# Antibody Fv substitutions against the oxidoreductase YwqN

The target was YwqN, an NAD(P)H-dependent, FMN-containing oxidoreductase from Bacteroidota, possibly represented here by a single domain.

Target sequence: MSNSVIIVGSSRKNGNTARIAETIAKQYKMDVIDLSDYQFSYYDYENKNKTDDFLPLMKQIIKKYDTLLFATPIYWYNMSGIMKVFFDRFSDLIRIEKDLGRQLRQKKMAVISNSHDLEKDLDYNFYIPFQKSAAYLGIQYLGNKHINADDPKELNDIELAFL

Starting Fv: VH: EVKLLESGGGLVKPGGSLKLSCTASGIDLYMAAASWVRQIPEKRLEWVASIRITDAKHYPDSVAGRFTISRDNVRNILYLQMSSLRSEDTALYYCARGRKLKYWGQGTLVTVSS VL: DIVMTQAAFSNPVTLGTSASISCRSTKSVDIDDPDDDLYWYLQKPGQSPQLLIYQISNRASGVPNRFSSSGSGTDFTLRISRVEAEDVGVYYCAQRLNNSYTFGGGTKLEIK

This is the structural model for those sequences.
Amino acid sequence: MSNSVIIVGSSRKNGNTARIAETIAKQYKMDVIDLSDYQFSYYDYENKNKTDDFLPLMKQIIKKYDTLLFATPIYWYNMSGIMKVFFDRFSDLIRIEKDLGRQLRQKKMAVISNSHDLEKDLDYNFYIPFQKSAAYLGIQYLGNKHINADDPKELNDIELAFL
Amino acid sequence: EVKLLESGGGLVKPGGSLKLSCTASGIDLYMAAASWVRQIPEKRLEWVASIRITDAKHYPDSVAGRFTISRDNVRNILYLQMSSLRSEDTALYYCARGRKLKYWGQGTLVTVSS
Amino acid sequence: DIVMTQAAFSNPVTLGTSASISCRSTKSVDIDDPDDDLYWYLQKPGQSPQLLIYQISNRASGVPNRFSSSGSGTDFTLRISRVEAEDVGVYYCAQRLNNSYTFGGGTKLEIK
């Protein structure tokens, strides 16, 4: 039995992604980590921010969980700003904490997206950065699920085929 | 189920010391920020200490130098070491978890009186 | 030094009607700054505080949609539509700036 976590990177003014994550967490008995609960900043080529919350948080995520679900709204065809900063900071795992970064190998990941768009109308290029990041880090990409935040039926019973 | 349980409160004379404990179950304290917040009976809430996942510690001026927050990550316990206690420190002391203070305990009463 | 101001009492309300609770900060809240945030908490009689709202307007998990919050700058309002008996308690706003929290004095919601 793998331990799983949903990592939420949502708009500071919009709680839909967090609500979707809580629904999934209840249905599948997963932990939830909301990135807005942590203080970390943009990737710094001089590593001036290596003592912020990013590395301790990643160390605990890697220690506790085998499966990582990234939950993000779609803004301008891309992940949220906080999710993007989080992924950019994976450079710390390549440059500074290499042994920690190697522990991502053989882990699993998936993406949960939400917007006002229906899944059938979605530009699936949205997921390519996640897929490429997974491949580069040696993480098994399980799949993705899009939720239309305007449809109450999609919010009440979320089926994740890749699990 | 997440539960936070404070203990270690009691009656103490001005100038004395107490150490409060907060035991957590159903959630790991070290995975997020944790805080102590006090409430003067039937009055306002006042934040008194926080510790981040980095172990960085923060205090308001009213308690800085007198209170020390710490935690035992293995036992999942948050502590507040209070020293040089004053009558204005009399309050119900809550532990809280997360930057949003999402989870709260039931509080432990500290009374500083002659 | 941030000061959060709330009236000590709301206007008494009849069950099923609306209530509003105001909060004012001496320091403008910049929600786009990750180090600046605004919260609302409810403390029911005999209970510890519970989180209602974060980031000015986001409802916490499990909070009914009859709770809403709005505001910007220094002025914020929590609104409760269709007040229920379980809504009785003291409502606190709070601002977190960097790693420090400041709470308002609390507003007691009373039923007629």
């Amino acid at each position: 039995m793998s331990n799983s976590v949903i990592i939420v990177g949502s708009s500071r003014k919009n709680g839909n992604t967090a609500r979707i994550a809580e629904t999934i967490a209840k249905q599948y008995k997963m932990d939830v980590i909301d990135l807005s609960d942590y203080q970390f900043s943009y990737y710094d080529y001089e590593n001036k921010n290596k003592t912020d919350d990013f590395l301790p948080l990643m160390k605990q995520i890697i220690k506790k969980y085998d499966t990582l679900l990234f939950a993000t709204p779609i803004y301008w065809y891309n992940m949220s700003g906080i999710m993007k900063v989080f992924f950019d900071r994976f450079s710390d795992l390549i440059r500074i904490e290499k042994d920690l970064g190697r522990q991502l190998r053989q882990k699993k990941m998936a993406v949960i997206s939400n917007s006002h768009d229906l899944e059938k109308d979605l530009d699936y290029n949205f997921y390519i950065p996640f897929q490429k990041s997974a491949a580069y880090l040696g993480i098994q990409y399980l799949g993705n699920k899009h939720i239309n935040a305007d449809d109450p039926k999609e919010l009440n019973d979320i089926e994740l085929a890749f699990l | 189920e997440v539960k936070l349980l404070e203990s270690g409160g009691g009656l103490v004379k001005p100038g004395g010391s107490l150490k409060l404990s907060c035991t957590a179950s159903g959630i790991d304290l070290y995975m997020a920020a944790a805080s102590w917040v006090r409430q003067i009976p039937e009055k306002r809430l006042e934040w008194v200490a926080s510790i981040r996942i980095t172990d960085a510690k923060h205090y308001p001026d009213s308690v800085a130098g007198r209170f020390t927050i710490s935690r035992d990550n293995v036992r999942n316990i948050l502590y507040l070491q209070m020293s040089s206690l004053r009558s204005e420190d009399t309050a119900l002391y809550y532990c809280a978890r997360g930057r949003k203070l999402k989870y709260w305990g039931q509080g432990t009463l500290v009374t500083v009186s002659s | 030094d941030i000061v959060m101001t709330q009236a000590a009492f709301s206007n008494p309300v009849t069950l099923g009607t609306s209530a509003s609770i105001s909060c004012r900060s001496t320091k403008s809240v910049d929600i786009d700054d990750p180090d600046d945030d605004l919260y609302w908490y409810l403390q029911k009689p005999g209970q510890s505080p519970q989180l209602l709202i974060y980031q000015i307007s986001n409802r916490a998990s499990g909070v009914p949609n009859r709770f809403s919050s709005s505001g910007s700058g220094t002025d914020f309002t929590l609104r409760i539509s269709r007040v229920e008996a379980e809504d009785v308690g003291v409502y606190y706003c709070a601002q977190r700036l960097n790693n420090s929290y400041t709470f308002g004095g609390g507003t007691k919601l009373e039923i007629k």

The site on the target included a basic loop (R12, K13, N14), an acidic stretch (D34 to Q39) and a helical face (D53 to K64). Numbering is sequential along each chain, without an antibody scheme. Nothing here was measured: all structures and effects are predictions. Each candidate was built on and compared with the reference, the best design up to that point.

## 1. Heavy-chain R52→I / light-chain P34→F

Heavy-chain R52 in CDR-H2 formed a salt bridge with target D53 and packed against and hydrogen-bonded to target Q39. Light-chain P34 in CDR-L1 grazed target R12.

The complex was predicted to be far looser than the reference, and no reliable pose emerged. Isoleucine cannot replace arginine's polar bonds, and phenylalanine may have crowded or reshaped CDR-L1, so either could have been responsible.

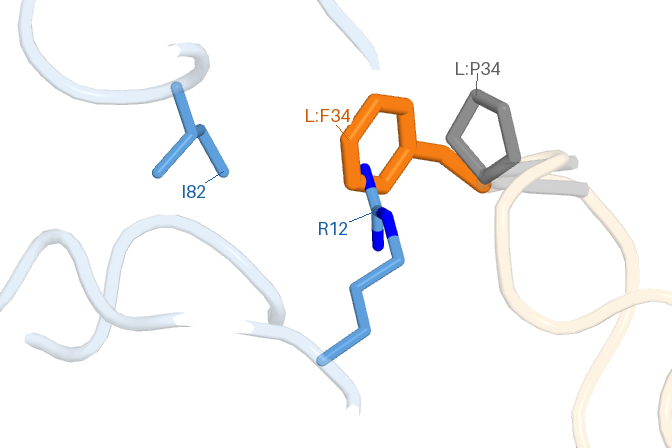
Light-chain P34→F, overlaid on the earlier pose, near target R12 and I82, with the old side chain gray, the new one orange and target residues blue. Here and below, any dashes link polar atoms that lie close in one sampled model; the description keeps to bonds found in a majority of the models.

## 2. Heavy-chain G98→T / light-chain R96→G

Neither heavy-chain G98 in CDR-H3 nor light-chain R96 in CDR-L3 had a steady target contact.

Together, the substitutions improved predicted affinity, and this candidate became the reference. T98 brushed target D37, while G96 stayed out of contact. Light-chain D35 gained a hydrogen bond to target Q39, and heavy-chain R99 lost one to the backbone of target Y38. The benefit may have come indirectly, through loop shape.

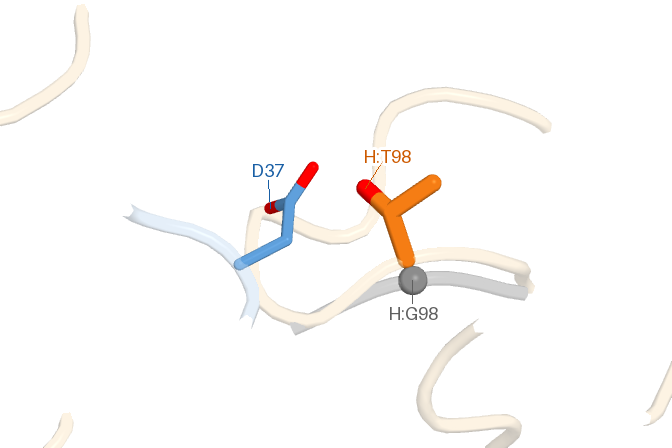
Heavy-chain G98→T beside target D37.

## 3. Light-chain L97→D / S100→P

Both original residues lay in CDR-L3, without lasting contact with the target.

The pair weakened predicted binding and was dropped. Neither new residue reached the target. Heavy-chain T98 gained a hydrogen bond to target D37, but heavy-chain M31 and T54 lost their packing against target I33 and D52, respectively. An altered CDR-L3 may have shifted the neighbouring heavy chain.

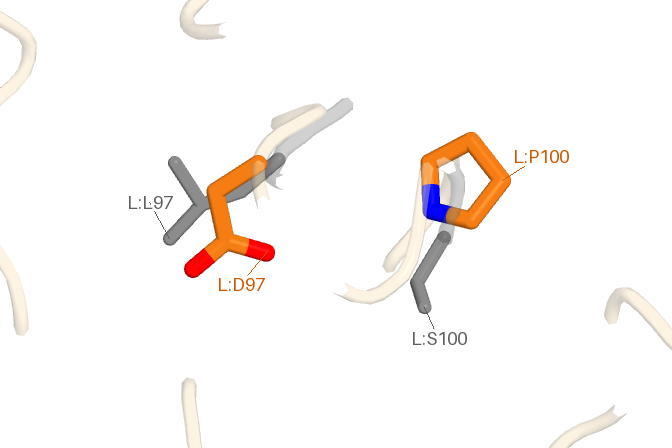
Light-chain L97→D / S100→P, with no target residue close enough to draw.

## 4. Light-chain N58→R

Light-chain N58 in CDR-L2 hydrogen-bonded to the backbone of target R12 and G15.

The complex was expected to be much looser, and the candidate had no dependable pose. Asparagine's short amide probably suited this close approach to the backbone, whereas arginine brought length and positive charge to an already basic loop.

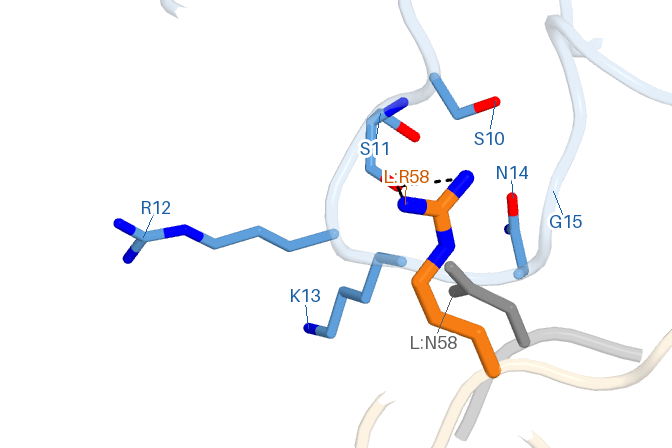
Light-chain N58→R beside target S10 to G15.

## 5. Heavy-chain K102→E / light-chain I31→R

Heavy-chain K102 in CDR-H3 formed a salt bridge with target E22. Light-chain I31 in CDR-L1 packed against target K13 and had a backbone hydrogen bond with target R12.

Introduced together, these gave a better computed affinity, and both were carried forward. R31 kept the contacts of I31, while E102 gave up the salt bridge and sat near the like-charged target D37. Light-chain D33 gained a backbone hydrogen bond with target R12. Heavy-chain M31 traded packing on target I33 for K64, and heavy-chain K100 lost its hydrogen bond to target S36. These contacts did not readily explain the gain, and neither substitution was tested alone.

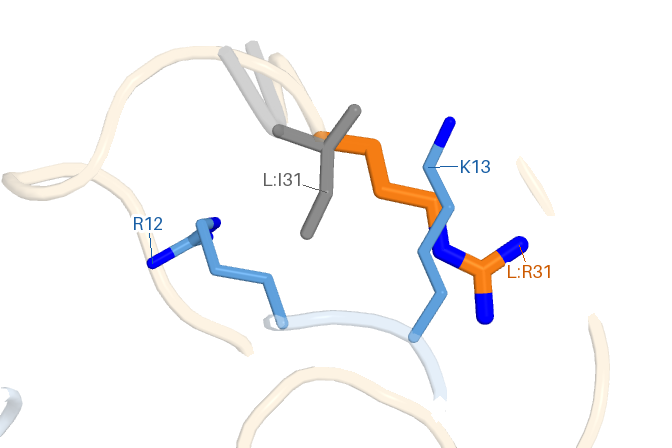
Light-chain I31→R beside target R12 and K13.

## 6. Light-chain D36→Q

Light-chain D36 in CDR-L1 shared a backbone hydrogen bond with target R12.

The substitution left predicted binding essentially as it was, and the reference stood. Q36 preserved the bond, although heavy-chain M31 no longer packed on target K64. A backbone interaction would plausibly have had little need for the aspartate's charge.

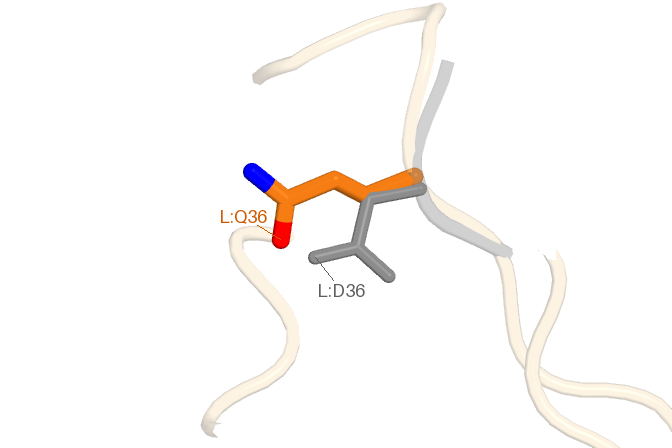
Light-chain D36→Q, with no target residue within drawing range.

## 7. Heavy-chain Y30→N

Heavy-chain Y30 in CDR-H1 rested against target Q60.

The modelled complex was about as tight as the reference, so Y30 stayed. N30 hydrogen-bonded to target Q60 and K64, while heavy-chain D28 and M31 gained packing on target K64 and I33, respectively. On this polar helix face, hydrogen bonds apparently made up for the missing ring.

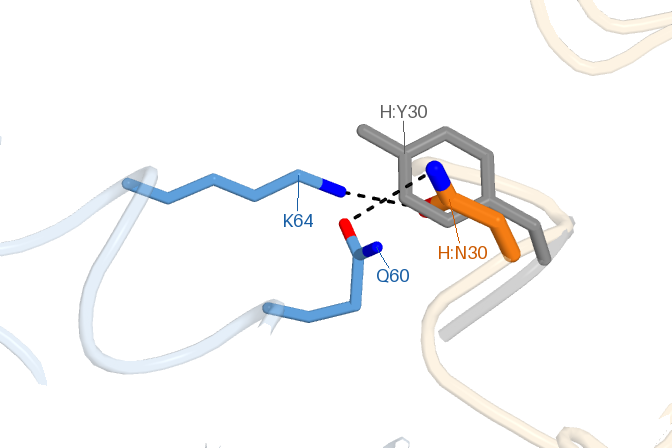
Heavy-chain Y30→N beside target Q60 and K64.

## 8. Heavy-chain G26→F / light-chain P34→F

Heavy-chain G26 in CDR-H1 made only glancing contact with target M1, as did light-chain P34 with target R12.

Predicted affinity was severely compromised, and no convincing pose was found. Both candidates carrying P34→F had fared badly, casting suspicion on it without isolating it. Glycine and proline often set loop geometry, so either replacement could have distorted a CDR.

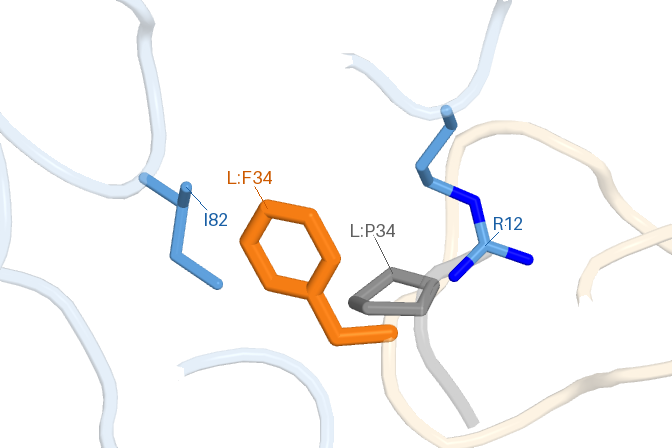
Light-chain P34→F near target R12 and I82.

## 9. Heavy-chain R99→N / light-chain D37→Q

Heavy-chain R99 in CDR-H3 hydrogen-bonded to the backbone of target S36 and lay against target D37 and Q39. Light-chain D37 in CDR-L1 formed a salt bridge with target R12.

The pair greatly weakened predicted binding, leaving the pose uncertain. Each substitution removed a charge complementary to the nearby target surface, a likely cause, though their shares could not be separated.

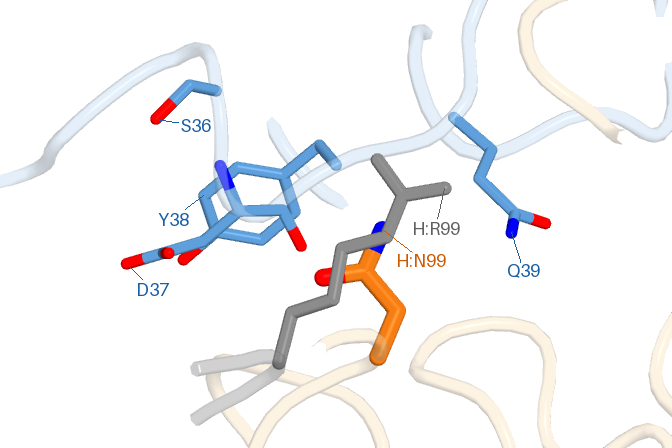
Heavy-chain R99→N beside target S36, D37, Y38 and Q39.

## 10. Heavy-chain I27→V / K100→D

Heavy-chain I27 in CDR-H1 had no steady target contact. Heavy-chain K100 in CDR-H3 formed salt bridges with target D34 and D37.

The complex was predicted to be far looser and could not be placed reliably. Setting an aspartate against two others was the likelier cause, although the conservative I27→V may have contributed.

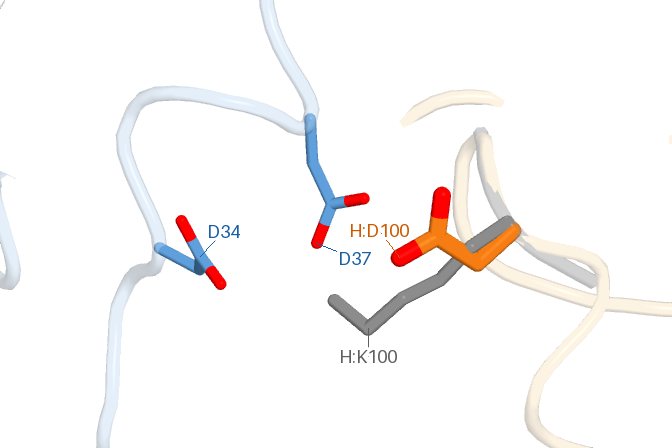
Heavy-chain K100→D, overlaid on the earlier pose, beside target D34 and D37.

## 11. Heavy-chain I27→T / R99→K

Heavy-chain I27 again began without a steady contact, while heavy-chain R99 engaged target S36, D37 and Q39.

Computed affinity fell, and the reference was kept. T27 remained out of contact, and K99 retained only packing on target D37. Light-chain N58 lost its hydrogen bond to the backbone of target R12 and gained packing on target N14. Arginine's reach and guanidinium group may have mattered beyond charge, but I27→T could also have disturbed CDR-H1.

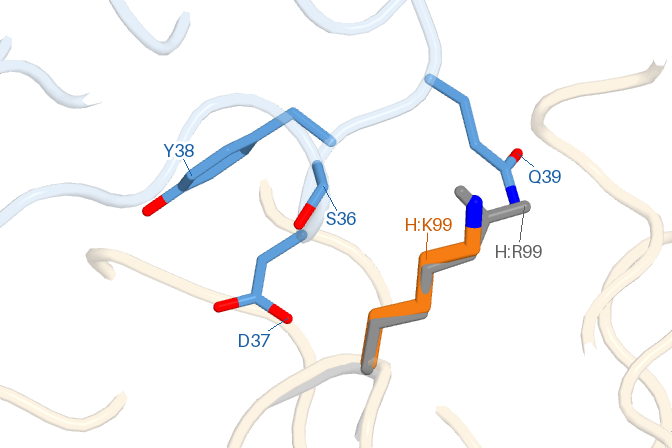
Heavy-chain R99→K beside target S36 to Q39.

## 12. Light-chain R31→Q / N58→R

Light-chain R31 packed on target K13 and had a backbone hydrogen bond with target R12. Light-chain N58 bonded to the backbone of target R12 and G15.

These substitutions sharply weakened predicted binding. Q31 kept the hydrogen bond but lost the packing, and R58 bonded to target S10 instead of its former partners. Heavy-chain K100 lost its salt bridge to target D34, and light-chain D33 its backbone bond with target R12. Since N58→R alone had been very damaging, it probably accounted for much of this.

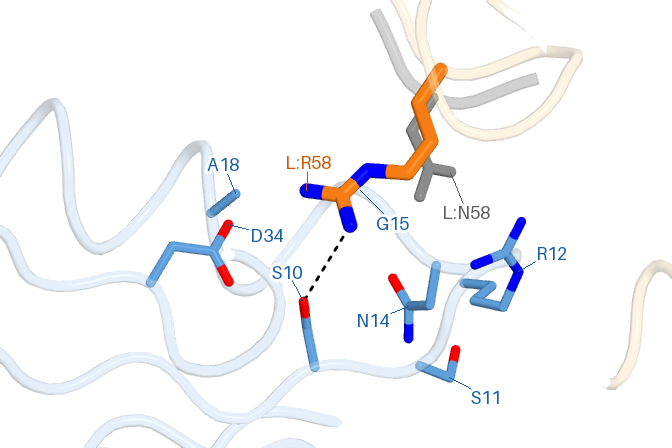
Light-chain N58→R among target S10, S11, R12, N14, G15, A18 and D34.

## 13. Heavy-chain Y30→G / light-chain D32→W

Heavy-chain Y30 packed against target Q60, while light-chain D32 in CDR-L1 made no lasting target contact.

A much looser complex was predicted, with no trustworthy pose. Asparagine had been tolerated at heavy-chain position 30, but glycine offers no side chain for either packing or hydrogen bonding. The bulky tryptophan could equally have disrupted CDR-L1.

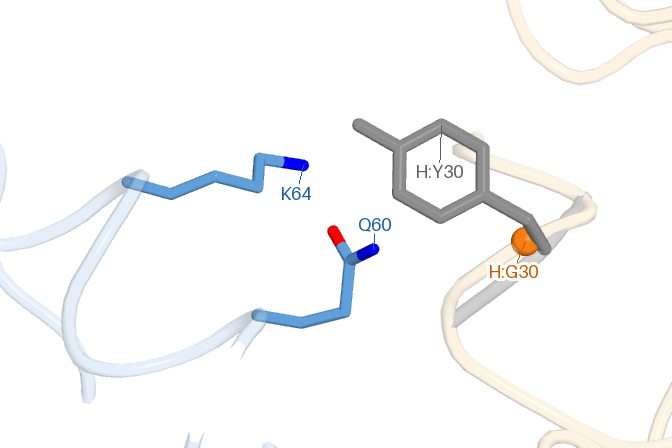
Heavy-chain Y30→G beside target Q60 and K64.

## 14. Heavy-chain T54→S

Heavy-chain T54 in CDR-H2 packed against target D52 and D53.

Serine improved predicted affinity, and the candidate became the reference. S54 hydrogen-bonded to target D53, perhaps because losing the methyl group let the hydroxyl turn toward the carboxylate. Light-chain N58 gained packing on target N14. Heavy-chain A32 and light-chain R31 lost packing on target Y38 and K13, respectively, and heavy-chain K100 lost its salt bridge to target D34.

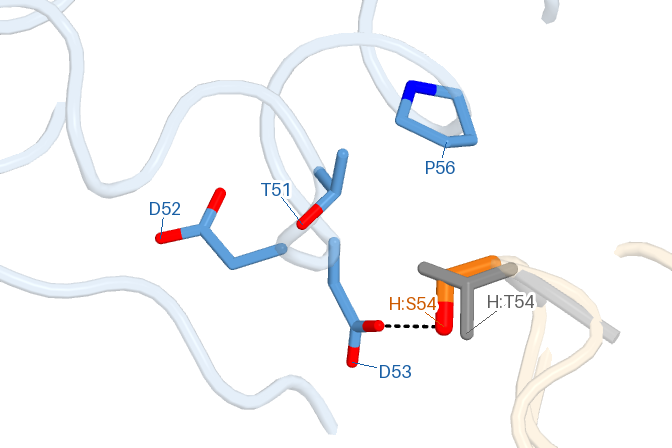
Heavy-chain T54→S beside target T51, D52, D53 and P56.

## The resulting design and what the target favored

Candidate 14 was the best overall, carrying heavy-chain T54→S / G98→T / K102→E and light-chain I31→R / R96→G. It was predicted to bind far better than the starting Fv, with a confidently modelled interface.

Final Fv: VH: EVKLLESGGGLVKPGGSLKLSCTASGIDLYMAAASWVRQIPEKRLEWVASIRISDAKHYPDSVAGRFTISRDNVRNILYLQMSSLRSEDTALYYCARTRKLEYWGQGTLVTVSS VL: DIVMTQAAFSNPVTLGTSASISCRSTKSVDRDDPDDDLYWYLQKPGQSPQLLIYQISNRASGVPNRFSSSGSGTDFTLRISRVEAEDVGVYYCAQGLNNSYTFGGGTKLEIK

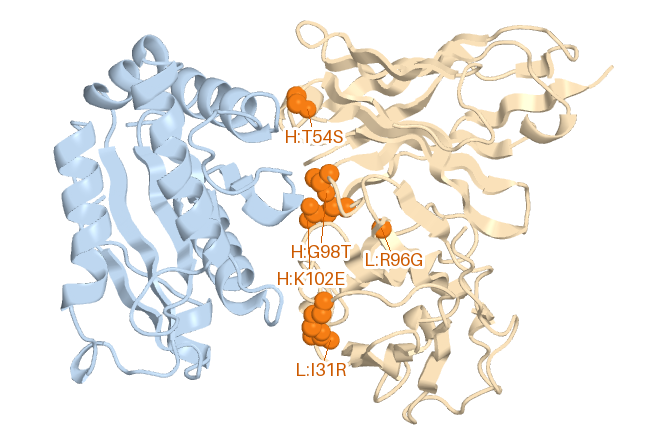
The final complex, with the target pale blue, the binder pale orange and side chains that differ from the start as orange spheres.

On the target's acidic surfaces, the predictions favored heavy-chain R99 and K100 beside target D37, and heavy-chain R52 with the small hydroxyl of S54 at target D53. The case for these basic residues rested on contacts and paired substitutions. Along the target helix, heavy-chain position 30 accepted either aromatic packing or an amide. Heavy-chain I53 (against target Y38, P56 and L57), M31 (against target Q60 and K64) and D28 (paired with target K64) held their places but were never varied.

At the target's basic loop, the models favored a short amide at light-chain position 58, with light-chain D37 pairing with target R12. Light-chain positions 31, 33 and 36 added backbone hydrogen bonds with that residue, and position 36 tolerated a neutral side chain.

The predictions argued most directly against arginine at light-chain position 58. Paired substitutions also cautioned against removing or reversing the complementary charges at heavy-chain 52, 99 and 100 or light-chain 37, and against large aromatics at light-chain 32 and 34.